# Reading a nanobody interface, mutant by mutant

Our starting design is a nanobody of 117 residues, and it has no reliably predicted way of sitting on its target, a CHRD domain-containing protein from Pseudomonadota. None of these binders has been made or tested; both the structures and the effects on binding are computed.

Here is the target: MQSRAVSHLMTRLVLVGGALFFSITAHAGEADVVAATATKTGENTYRFDVTVAHDDTGWDHYANVWQVIGPDGAIIGERILAHPHVNEQPFTRSLSGVSIPTDITGVTLRAGDLVHEFGGAELYLELPSEVGQTVTVSD

And here is the starting design: EVQLVESGGGLVQPGGSLRLSCAASGGTGETIMMGWFRQAPGKEREFVAAIYWLVGKIAYADSVKGRFTISADNSKNTAYLQMNSLKPEDTAVYYCAKKEYGSPLDWGQGTLVTVSS

This is the structural model for those sequences.
Amino acid sequence: MQSRAVSHLMTRLVLVGGALFFSITAHAGEADVVAATATKTGENTYRFDVTVAHDDTGWDHYANVWQVIGPDGAIIGERILAHPHVNEQPFTRSLSGVSIPTDITGVTLRAGDLVHEFGGAELYLELPSEVGQTVTVSD
Amino acid sequence: EVQLVESGGGLVQPGGSLRLSCAASGGTGETIMMGWFRQAPGKEREFVAAIYWLVGKIAYADSVKGRFTISADNSKNTAYLQMNSLKPEDTAVYYCAKKEYGSPLDWGQGTLVTVSS
């Protein structure tokens, strides 16, 4: 199973002064997964702690979800991010009790928003093999 | 998968009104959000209005507050956008969007609204 993690670099240029204004409307970029931790909590169950970075502006554009994606692209787990986080960036939210079949050894974490969907950085994580173990990956 | 069909677009004079409808079908999960976005020629798609069921929030873009009203009829799986006091700047293709728990965000094909004298 191959996964691709892509780091996005956003450059913003704001020139103030004189008669020239570049209004680069920085539509908030894609929602990026910048870190993830998986903890094996049972034989087929896991807790995920996923750190998302997104330039939330409010209810019109915010990171609204992160997902645990299996090797076939199926959504194994989903954490709804119910509120904008304009001033809390990056931020971490957890999902417990995620059931993952034993034949899956790694997953992809991705984050999304309502404007750009899932186009930001993703992280691949190999799952811990023993109950109580953690695996952490970061960008 | 959810299918979304928008209707109600058309040509209207400035100051006029239109009501858009978005009929949803095929959904099997809990609705998280249903809303409207628009895209004018040469511009990025932008948020217009949404209902967020998880927190009971209705939100509008600043440019449409006081003129547009979003509503839903759950018995018909339909969301509506009442657009009053239309301006030429409201000319765009209007897209319905829906998010169910555990599913990708779903989009309609769009309905064109043209505001021109």

Residues are numbered sequentially along each chain, without an antibody scheme. Every substitution is in the binder, and each mutant is built on the running best and compared with it.

## I32L and Y101V

We begin with I32L in CDR1 and Y101V in CDR3, which together are predicted to diminish binding. One rearranges an aliphatic side chain, and the other removes an aromatic ring. Neither design settles clearly on the target, so we have no contacts to explain the difference. We keep the starting design.

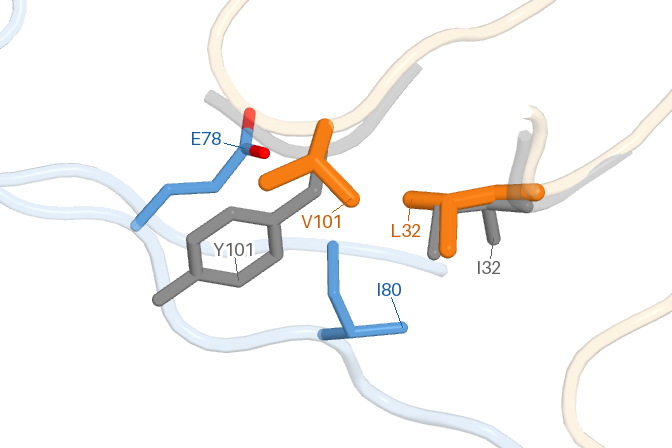
Y101V and I32L with target E78 and I80, showing old side chains in gray, new ones in orange and target residues in blue. Each close-up shows one of several predicted models, with close polar atoms joined by dashes; the description keeps to bonds found in a majority of the models.

## G102M

Next comes G102M in CDR3, and this mutant scores far above the starting design. We now have a defined interface. M102 lies against target strand residues G77 and E78 and neighboring I75, and makes a backbone hydrogen bond to E78. Methionine probably supplies a nonpolar anchor that glycine cannot, and it may also restrain the loop. This becomes the running best.

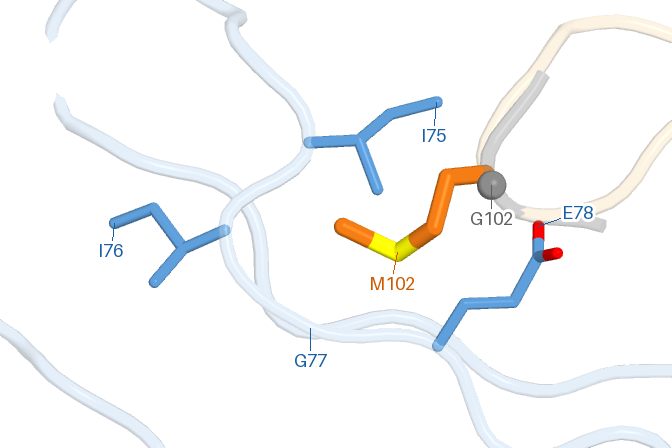
G102M with target I75, I76, G77 and E78.

## V55F

In CDR2, V55F is predicted to diminish binding. Valine rests against target W59, whereas phenylalanine meets I80 and A82 instead. Meanwhile, binder Y52 loses its hydrogen bond to the W59 backbone, and binder M33 and L54 lose touch with target L114 and I80, respectively. The larger ring seems to find partners at its neighbors' expense, so V55 stays.

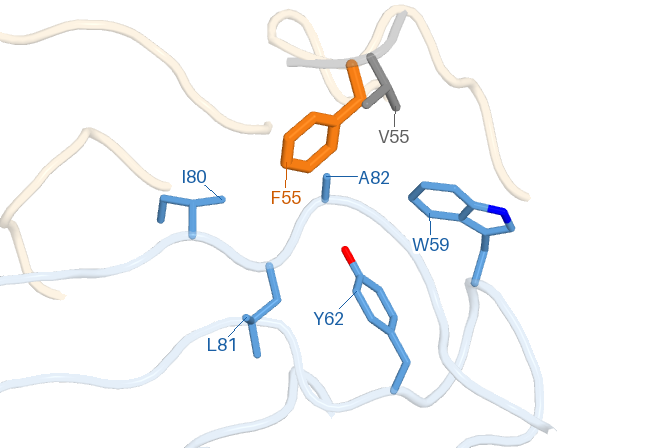
V55F with target W59, Y62, I80, L81 and A82.

## S103F

Back in CDR3, S103F leaves predicted binding essentially unchanged. Serine only grazes target I75 and E78, and phenylalanine does no more. A salt bridge appears between binder R45 and target E117 without evident benefit. Extra bulk apparently finds little to hold here, and we keep serine.

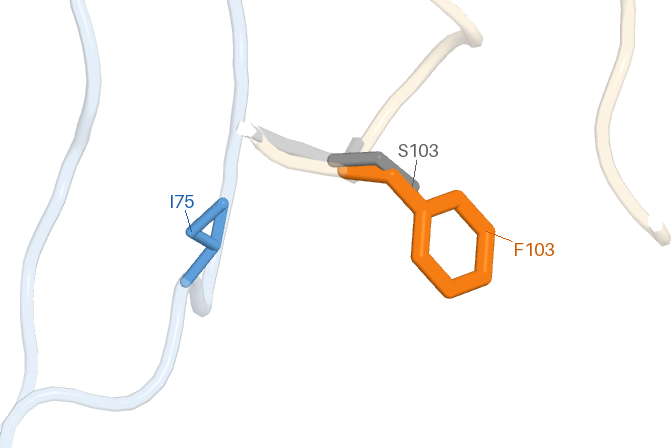
S103F beside target I75.

## K57L and Y101T

Now take K57L in CDR2 with Y101T in CDR3. The mutant scores far below the running best. Binder K57 lies along target W59, and Y101 against target I80; with both replaced, the nanobody has no dependable placement. Shortening them may remove support on separate parts of the site, though we cannot divide the blame. Neither substitution goes forward.

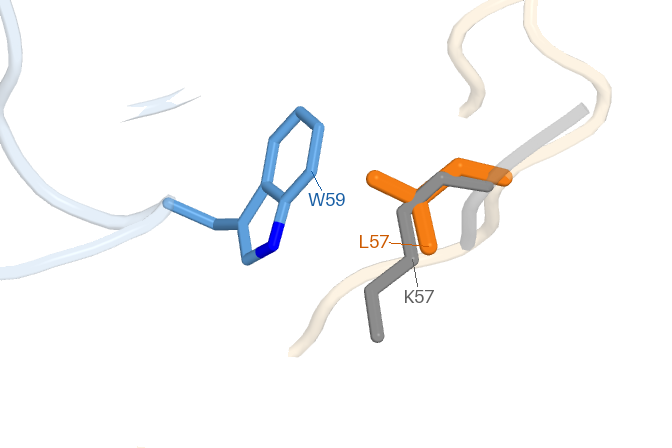
K57L near target W59, with the mutant laid onto the earlier design's pose.

## I32V and Y52K

Pairing I32V in CDR1 with Y52K in CDR2 is predicted to diminish binding. Valine still reaches target I80. Lysine keeps tyrosine's hydrogen bond to the target W59 backbone and its contact with Y62, but no longer nestles against W59 or L114.

Elsewhere, binder V55 and M102 pick up target A82 and I76, respectively, but binder L105 leaves L114, and binder D62 approaches the similarly charged target D60. Lost aromatic packing and repulsion are plausible causes, although neither substitution is tried alone. We drop both.

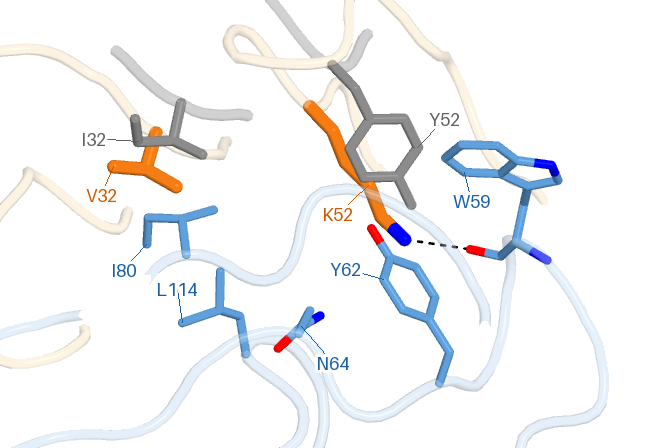
Y52K and I32V with target W59, Y62, N64, I80 and L114.

## L54I and L105R

With L54I in CDR2 and L105R in CDR3, the mutant is predicted to boost binding greatly. Position 54 touches target I80 before and after. At 105, leucine leans on target L114 and E117; arginine stays against E117, forms a salt bridge with it, and hydrogen-bonds to the backbone of target D113 and L114. Its long, positively charged side chain suits an acid flanked by backbone carbonyls.

The framework joins in, too. Binder E44 hydrogen-bonds to target H27 and H116, and binder F47 meets L114 as binder M33 and Y52 leave it. Arginine's chemistry is a tempting explanation, but the gain belongs to the pair. Both enter the running best.

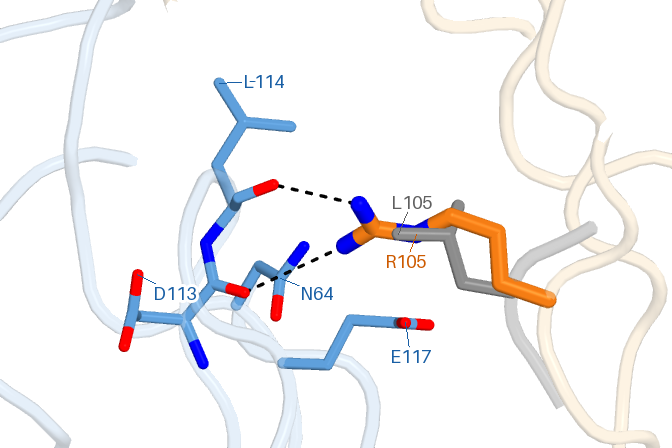
L105R with target N64, D113, L114 and E117.

## M102G

What happens with M102G, which restores the original residue? The mutant scores far below the running best. Methionine spans target I75 through E78, and without it the nanobody's position becomes uncertain again. That suggests the interface still depends on this anchor, even with I54 and R105 present. We retain M102.

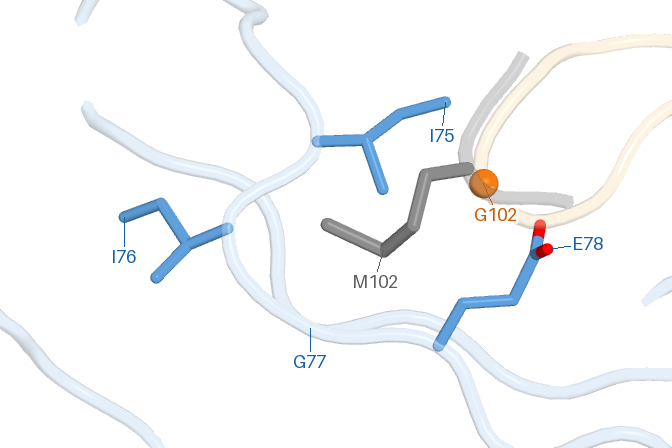
M102G near target I75 through E78, with the mutant laid onto the earlier design's pose.

## Y101F

One residue earlier in CDR3, Y101F is predicted to diminish binding. The ring still meets target I80, but the hydrogen bond to the target E78 backbone disappears, as does the one between binder E44 and target H116. These side chains differ only by a hydroxyl, so that group probably helps secure the loop to the strand. Tyrosine stays.

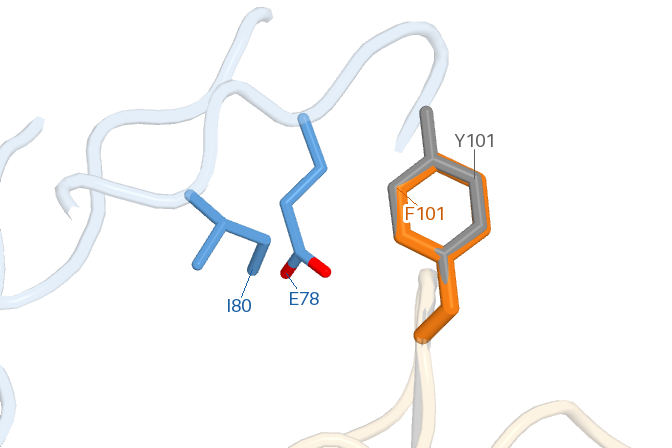
Y101F with target E78 and I80.

## S103D

Our next mutant, S103D, scores far below the running best. Like serine, aspartate merely brushes target I75 and E78. Farther away, binder E44 loses its hydrogen bonds to target H27 and H116, and binder W107 parts from target E117. Since phenylalanine is tolerated here, size is an unlikely cause; negative charge near E78 is more plausible. We keep S103.

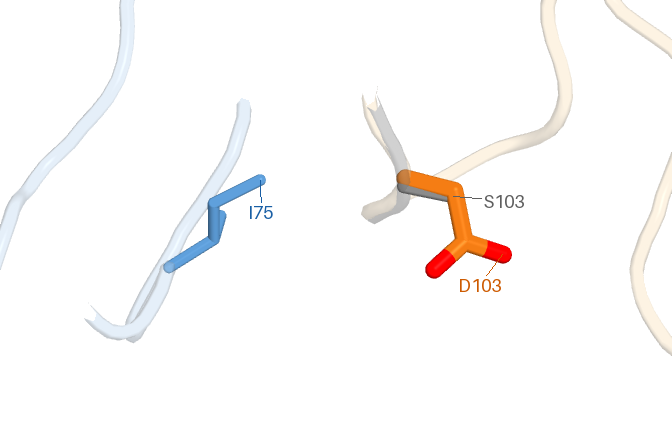
S103D beside target I75.

## M102F and R105S

Combining M102F and R105S in CDR3 is predicted to diminish binding sharply. This replaces both the methionine across target I75 through E78 and the arginine paired with target E117, and no trustworthy pose remains. A rigid ring may fit the strand poorly, and serine cannot form a salt bridge, but we cannot separate those effects. Both are set aside.

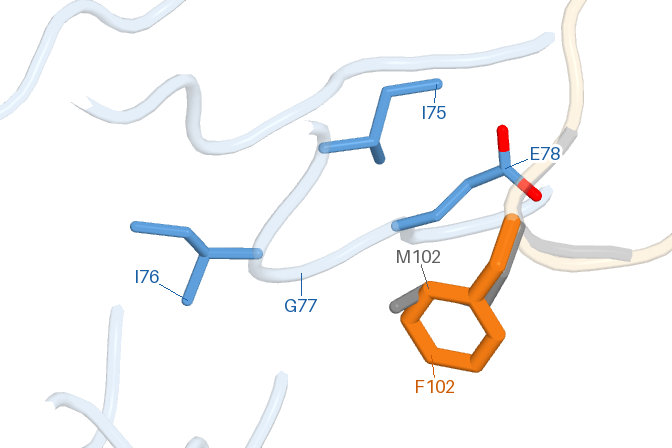
M102F with target I75, I76, G77 and E78.

## I32Y and M102N

The mutant carrying I32Y and M102N scores far below the running best. Where I32 meets target I80 and M102 covers target I75 through E78, we now have no clear binding arrangement. Tyrosine might crowd its site, and asparagine might be too short and polar to replace methionine. Either could be responsible, and we take neither forward.

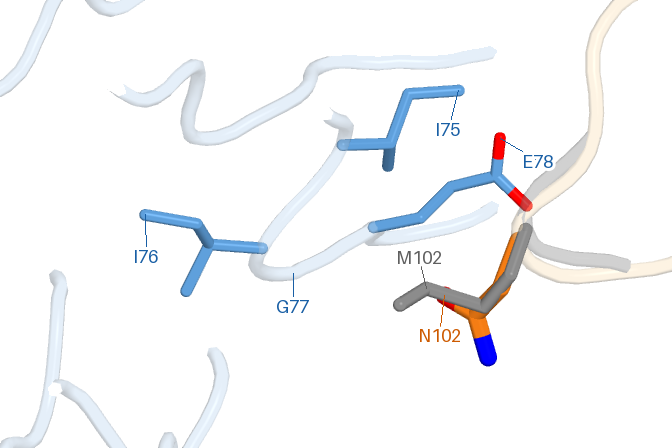
M102N with target I75, I76, G77 and E78.

## M102I

On its own, M102I is predicted to diminish binding. Isoleucine preserves the contact with target I75 and the backbone hydrogen bond to E78, but gives up packing along I76, G77 and E78. Binder E44 also loses its bond to target H27. Being hydrophobic appears insufficient: methionine's reach and flexibility probably matter as well, and it stays.

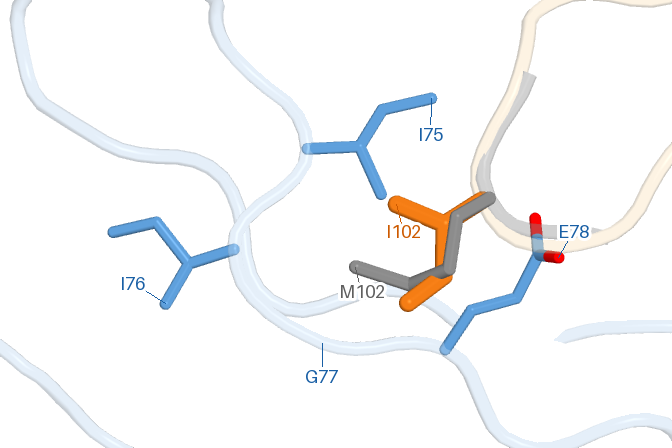
M102I with target I75, I76, G77 and E78.

## K57W

Returning to CDR2, we find that K57W scores far below the running best. Tryptophan touches target W59 as lysine does, but the nanobody shifts. Binder Y101 and E44 lose their hydrogen bonds to target E78 and H116, respectively, and binder W107 leaves target E117. Accommodating the bulky ring seems to disturb distant contacts, so we keep lysine.

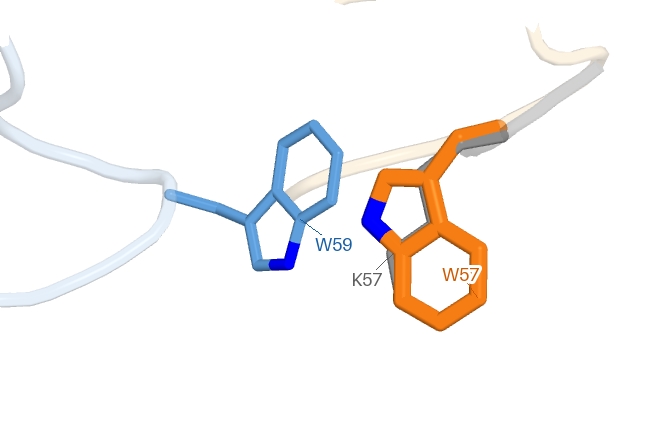
K57W beside target W59.

## S103T

With S103T, predicted binding is about the same. Threonine, like serine, only skims target I75 and E78, which probably leaves its extra methyl group little to do. The hydrogen bond from binder E44 to target H27 goes without apparent cost. The running best is unchanged.

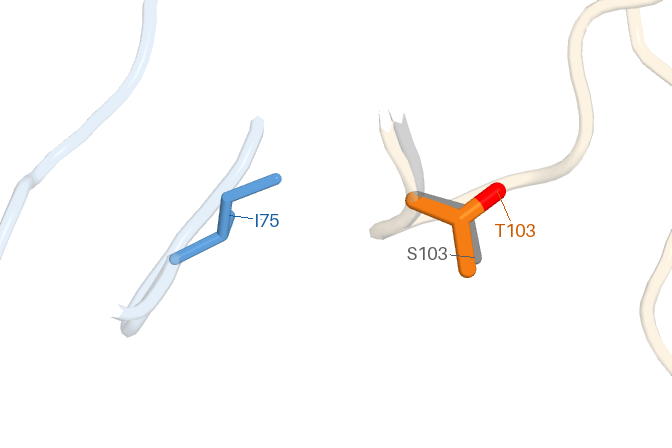
S103T beside target I75.

## M34D

In CDR1, M34D is predicted to boost binding. Neither residue makes a sustained contact with the target. Binder Y52 regains target L114, while binder E44 loses its hydrogen bond to target H116. The effect may come through the shape of the loops, but the contacts do not really explain it. We carry M34D forward.

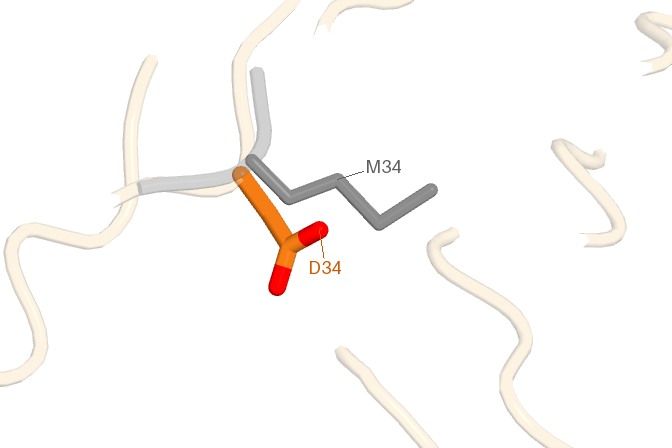
M34D, with no target residue close enough to be drawn.

## The final design

Our overall best combines M34D, L54I, G102M and L105R. It scores far above the starting design, and its interface is predicted with confidence.

Here is its sequence: EVQLVESGGGLVQPGGSLRLSCAASGGTGETIMDGWFRQAPGKEREFVAAIYWIVGKIAYADSVKGRFTISADNSKNTAYLQMNSLKPEDTAVYYCAKKEYMSPRDWGQGTLVTVSS

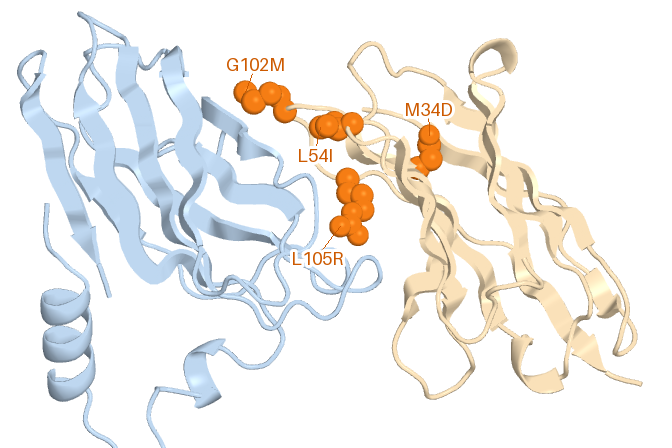
The whole final complex, with the target pale blue, the binder pale orange and side chains that differ from the start as orange spheres.

## What this target wants

So what do the predictions favor? In CDR3, they favor a long, flexible, nonpolar methionine at 102, lying across target I75 through E78. Beside it, tyrosine at 101 offers a ring to target I80 and a hydrogen bond to the E78 backbone. Positive side chains complement the target's acids, with binder K99 at E78 and binder R105 at E117, although R105's benefit is seen only together with I54.

Around that core, binder I32 and I54 give target I80 aliphatic partners. Binder Y52, V55, K57 and A59 gather around target W59, and the binder's aromatic F37, F47 and Y52 cover target L114. Aspartate is preferred to methionine at binder position 34, apparently indirectly.

The predictions disfavor bulky rings at binder positions 55 and 57, removal of the hydroxyl at 101, and glycine or isoleucine at 102. Position 103 accepts the neutral residues tried, small or large, but aspartate there, close to target E78, is one to avoid.